A minibinder against a bacterial RelE/StbE toxin

The starting design is a helical minibinder of 87 residues that lays its first two helices against the target, a bacterial RelE/StbE replicon stabilization toxin. Every structure and binding change here is computed, not measured.

Target sequence: MSKDNTHKITWTNKAQKDLRKIPINNVKQILIKIDELEHPRNKWSKKIEKLAKHQYDYRMRVGNYRVMFDLNKTAKIVHIEKIGKRDGNTY

Starting design: EKSALEAIIGMIMARPNDVNYVKEALEILMDQAKKKGITSNTSKEELGVDKDLIKSLIKALKKLAKKDKIIKKGYKLLKIIKKALDN

Here is the predicted structure of the unmutated complex.
């Protein structure tokens, strides 16, 4: 019964272009962590923070990178909005 | 409805002459496709990849695929994706 709770990962054009700028070893790790979002848990990893009063729902840390994404539990969609470096206020 | 597959294809198209980069990106593409169970019967909606981009990459890699095992495997996957898009 619960095996059908898989969420579809979708990407903005921005997020795809962001990935093209990232060194390929980091891309591998980012994609592994994004794939984990297909199977939401009752409690997210400590590397995922729900954002208050922000245009994106969540921020996930992957090494020196952060992945901004939205979650629609009803449609079962995780929407990857952008990917950037964690070096503070660069975003 | 863009996909990780299209993002990786775009990475390759941005650096088509960097053979080592192309090989590494194709390995990522193959791992992603295997995880998602991509076949020639996968729907266009699930694939989330522009057909013209696939056709361009197939053309760009044709000669290299004859000379490199990893590129040949990735080339075969691109052909499967194109067949899935050719409805």

Near the binder's N-terminus, K2 makes a backbone-to-backbone hydrogen bond with target W11. From helix 1, A4 rests on target W11, I8 on L31, and M11 among L19, R20, I24 and V27. From helix 2, Y21, E24 and I28 gather around target I24, while Q32, K35 and K36 face the target's acidic D35 and E38.

Q: What's the predicted effect of K2Y on binding?

A: Positive. The tyrosine keeps the backbone bond to target W11 and packs against N13 and Q16, where lysine lay against W11 and Q16. Binder E6 gains a salt bridge to target R20, while binder S3 loses its backbone bond to Q16. Either the ring's packing or the new bridge may help. K2Y is carried forward.

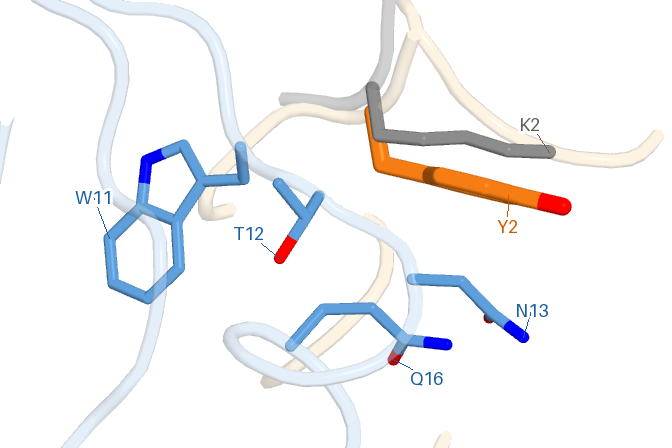
K2Y near target W11, T12, N13 and Q16, with the old side chain gray, the new one orange and target residues blue. Here and below, any dashes link polar atoms that lie close in one sampled model; the discussion ignores those that don't recur across predictions.

Q: Does G10E cost us anything in binding?

A: Yes, a great deal of predicted binding is lost. The helix 1 glycine only grazes target R20, whereas glutamate lies against it and forms a salt bridge. But binder E6 loses R20 and Q16, and Y2 loses its backbone bond to target W11. Despite other gains near the N-terminus, the new bridge seems to displace more than it supplies.

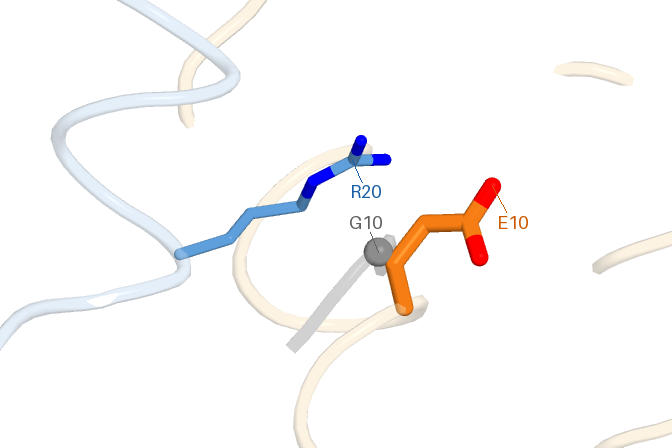
G10E beside target R20.

Q: Is L53G an upgrade?

A: No, a predicted downgrade. This helix 3 leucine hardly reaches target R20, and glycine makes no lasting contact. Binder E1 gains target T10, while E6 slips off Q16. Glycine favors helices poorly, so the cost may lie in the binder's own fold.

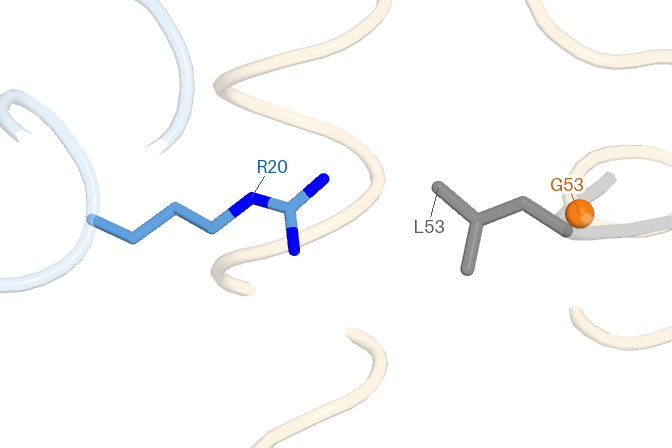
L53G with target R20.

Q: What does A25S do to modelled binding?

A: Negative. Alanine and serine at this helix 2 position both just brush target I24, so the contacts offer no explanation. A hydroxyl may be unwelcome in such nonpolar surroundings.

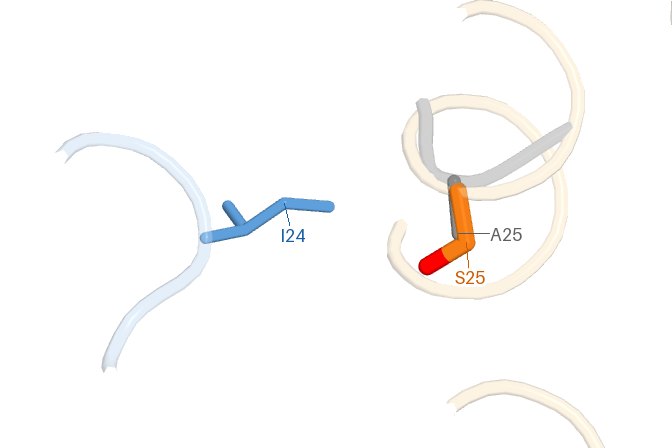
A25S beside target I24.

Q: Do we give up any binding with E6D?

A: Yes, the predicted loss is large. From helix 1, glutamate lies along target Q16 and forms a salt bridge with R20. Aspartate trades both for a hydrogen bond to Q16. It has the same charge but is a carbon shorter, which suggests that reach matters in this design.

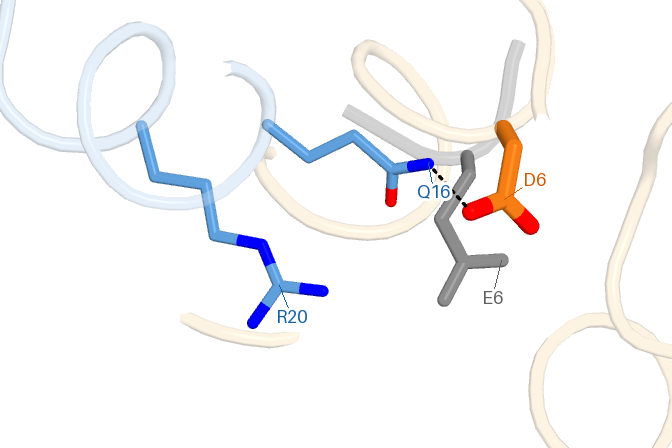
E6D with target Q16 and R20.

Q: Is A4S an upgrade?

A: Yes, a predicted upgrade. Alanine simply rests against target W11, while serine, nearly as small, hydrogen-bonds to it. Binder E1 also settles on target T10, and Y2 gains packing with T12 and a hydrogen bond to N13. Binder E6 and A7 leave target Q16, and E6 loses its bridge to R20, but the closer fit of the N-terminus apparently outweighs that. K2Y/A4S becomes the best design so far.

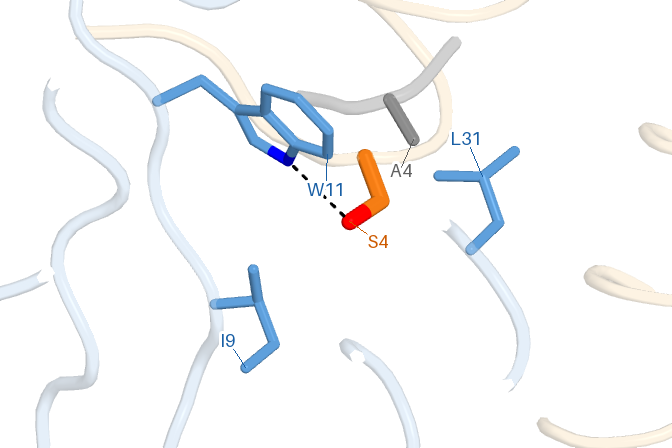
A4S among target I9, W11 and L31.

Q: What's the computed effect of E45R on binding?

A: Neutral. In the best design so far, this loop glutamate only skims target K8, and arginine finds no stable partner. There seems to be little here for a charge reversal to disturb. E45 stays.

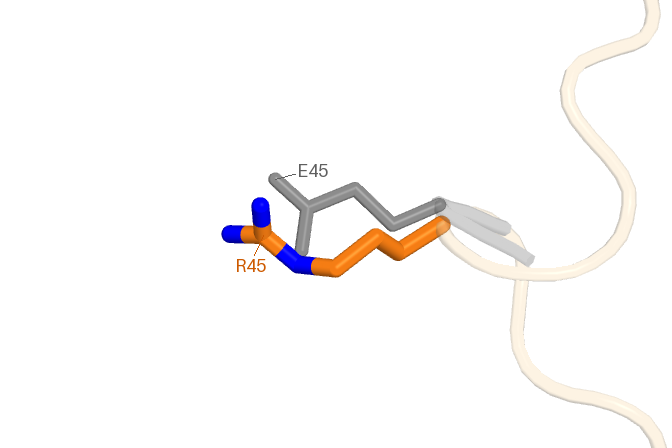
E45R, with no target residue close enough to be drawn.

Q: Does Q32R cost us anything?

A: No cost; predicted binding holds. Glutamine's hydrogen bond to target D35 becomes a salt bridge, but binder K35 loses its own bridge to that aspartate. One positive side chain appears merely to replace another, and the mutation is not kept.

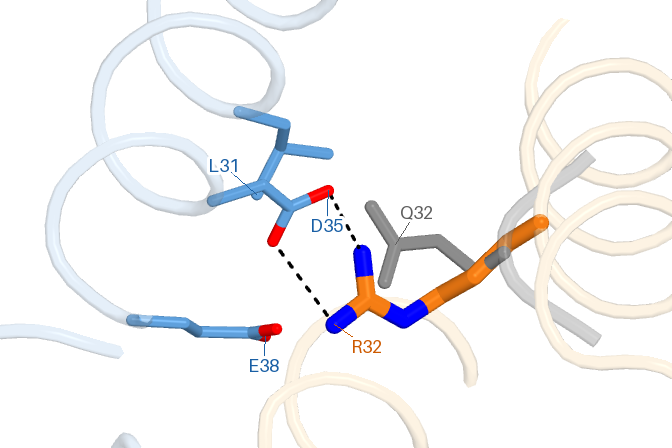
Q32R near target L31, D35 and E38.

Q: Does Y21R count as an upgrade?

A: No, a steep predicted downgrade. Tyrosine covers target I24 with its ring, while the arginine variant cannot be placed reliably on the target, so its contacts are unknown. A flexible, charged side chain is plausibly a poor substitute on this hydrophobic spot.

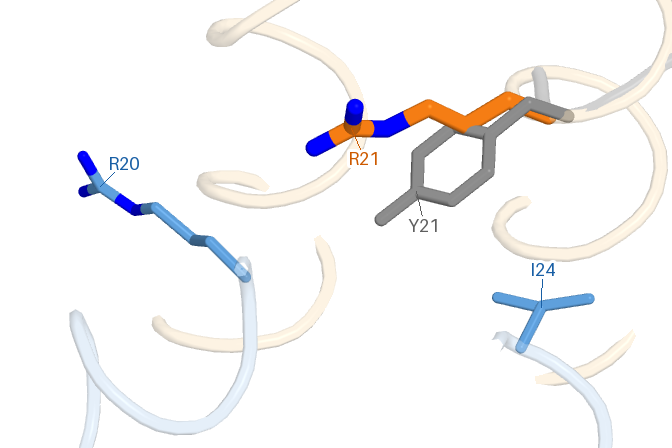
Y21R laid onto the earlier design's pose, with target R20 and I24.

Q: What effect on binding is expected from I8Q?

A: Negative. Both side chains sit against target L31, so the contacts alone don't explain it. A leucine offers an amide nothing to hydrogen-bond with, which probably makes isoleucine the better partner.

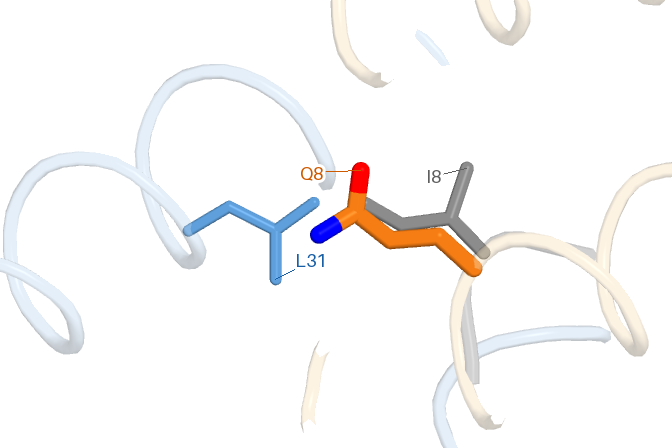
I8Q beside target L31.

Q: Is there a price in binding for I8W?

A: Yes, a heavy one is predicted. Isoleucine fits against target L31, but with tryptophan no trustworthy arrangement of the complex emerges. The ring may be too bulky. Together with the previous step, this suggests that position 8 needs both nonpolar character and moderate size.

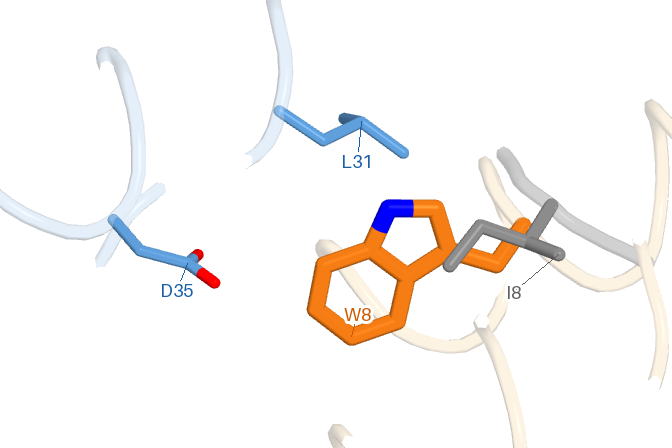
I8W with target L31 and D35.

Q: Is A25F an upgrade?

A: No, a large downgrade in computed binding. Alanine scarcely meets target I24, whereas phenylalanine presses on I24 and V27, and binder I28 loses its hold on I24. The ring seems to crowd out existing packing. Since serine also fares worse, this position appears to favor something small and nonpolar.

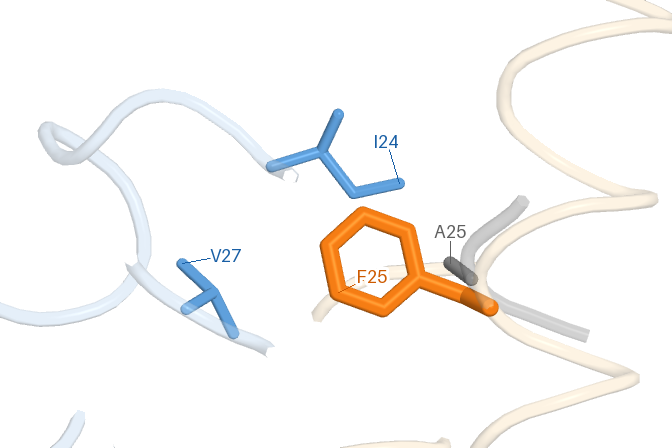
A25F beside target I24 and V27.

Q: What's the predicted effect of Y2D?

A: Negative. By now the tyrosine lies across target W11, T12, N13 and Q16 and hydrogen-bonds to N13. Aspartate keeps only the backbone bond to W11, and a backbone hydrogen bond regained between binder E45 and target K8 doesn't compensate. Both lysine and tyrosine can pack here, so the short acid probably covers too little surface.

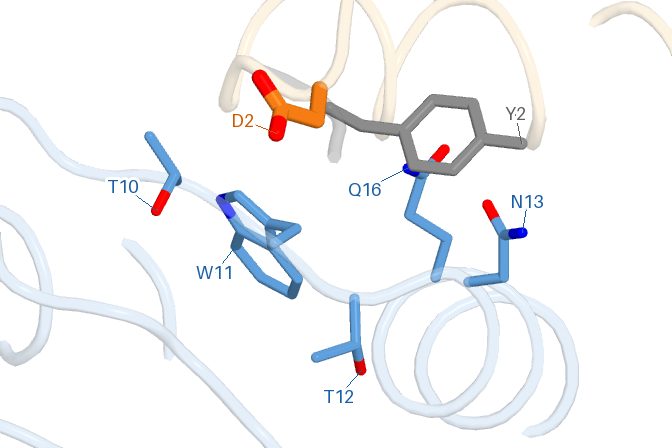
Y2D with target T10, W11, T12, N13 and Q16.

Q: Does R15K cost us any binding?

A: No, modelled binding holds. This loop arginine hydrogen-bonds to the backbone of target R20, while lysine makes only glancing contact. That bond seems to contribute little, though R15 stays in place.

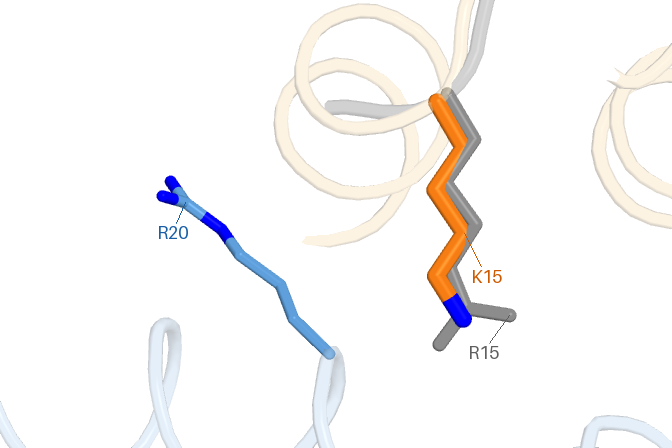
R15K beside target R20.

Q: Is E24D an upgrade?

A: No, the prediction is more of a sidegrade. Either acid rests against target I24, and binder K36 loses its salt bridge to target E38 with no clear penalty. Length seems less important here than it is in the E6D step. E24 is retained.

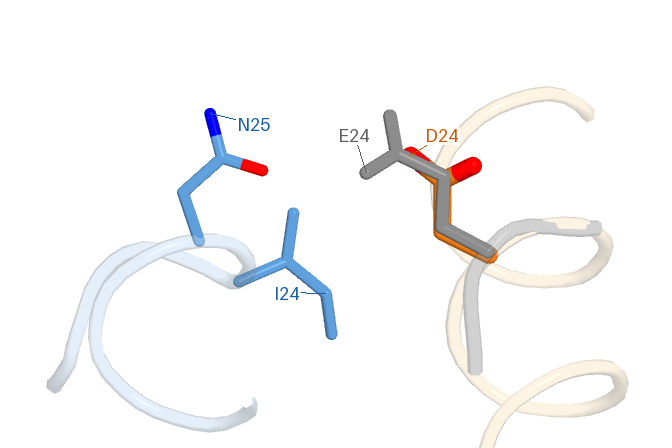
E24D near target I24 and N25.

Q: How does K36M affect predicted binding?

A: Neutral. Methionine gives up lysine's salt bridge to target E38 and makes no consistent contact. Binder K35 picks up E38, binder E24 pairs with target K28, and binder Q32 loses its bond to D35. These exchanges appear to cancel, and the mutation is not carried forward.

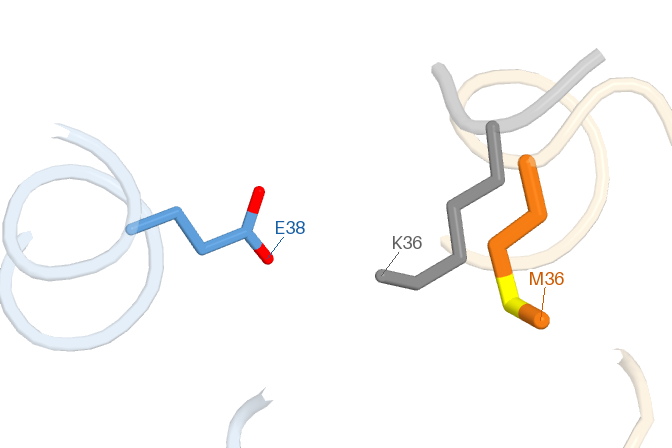
K36M beside target E38.

The best design overall is K2Y/A4S. It is predicted to bind far better than the starting design, and its interface is modelled with confidence.

Final design: EYSSLEAIIGMIMARPNDVNYVKEALEILMDQAKKKGITSNTSKEELGVDKDLIKSLIKALKKLAKKDKIIKKGYKLLKIIKKALDN

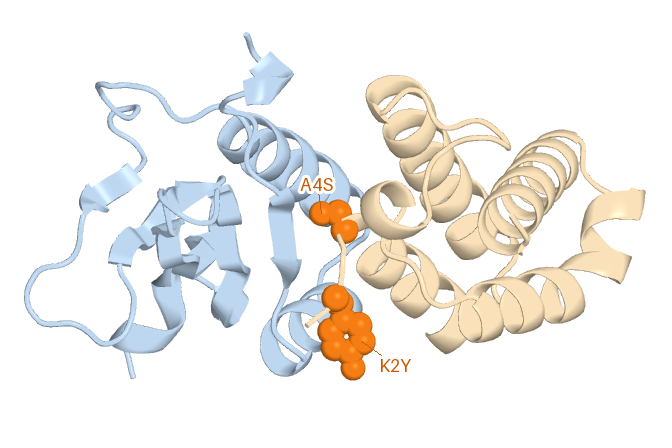
The whole final complex, with the target pale blue, the binder pale orange and the side chains changed by K2Y/A4S as orange spheres.

So what does this target want from a binder? Around target W11, T12 and N13, the predictions favor a closely fitted N-terminus: a backbone hydrogen bond and a broad tyrosine ring at binder position 2, and a small, hydrogen-bonding serine at position 4. Over target L19, I24, V27 and L31, they favor packing of the appropriate size, with binder isoleucine at 8, tyrosine at 21 and alanine at 25. Binder M11 and I28 share that surface, though neither is varied here.

The polar edge looks more forgiving, since single changes at binder positions 15, 24, 32, 36 and 45 leave predicted binding about level. Around target D35 and E38, neighboring side chains seem able to stand in for one another. Glutamate is favored over aspartate at binder position 6 while it reaches target R20, although the final design does without that bridge.

The predictions argue against a polar or oversized side chain at binder position 8 or 25, arginine at 21, a short acid at 2, a competing glutamate at 10 and glycine at 53. A new contact should always be weighed against the ones it displaces.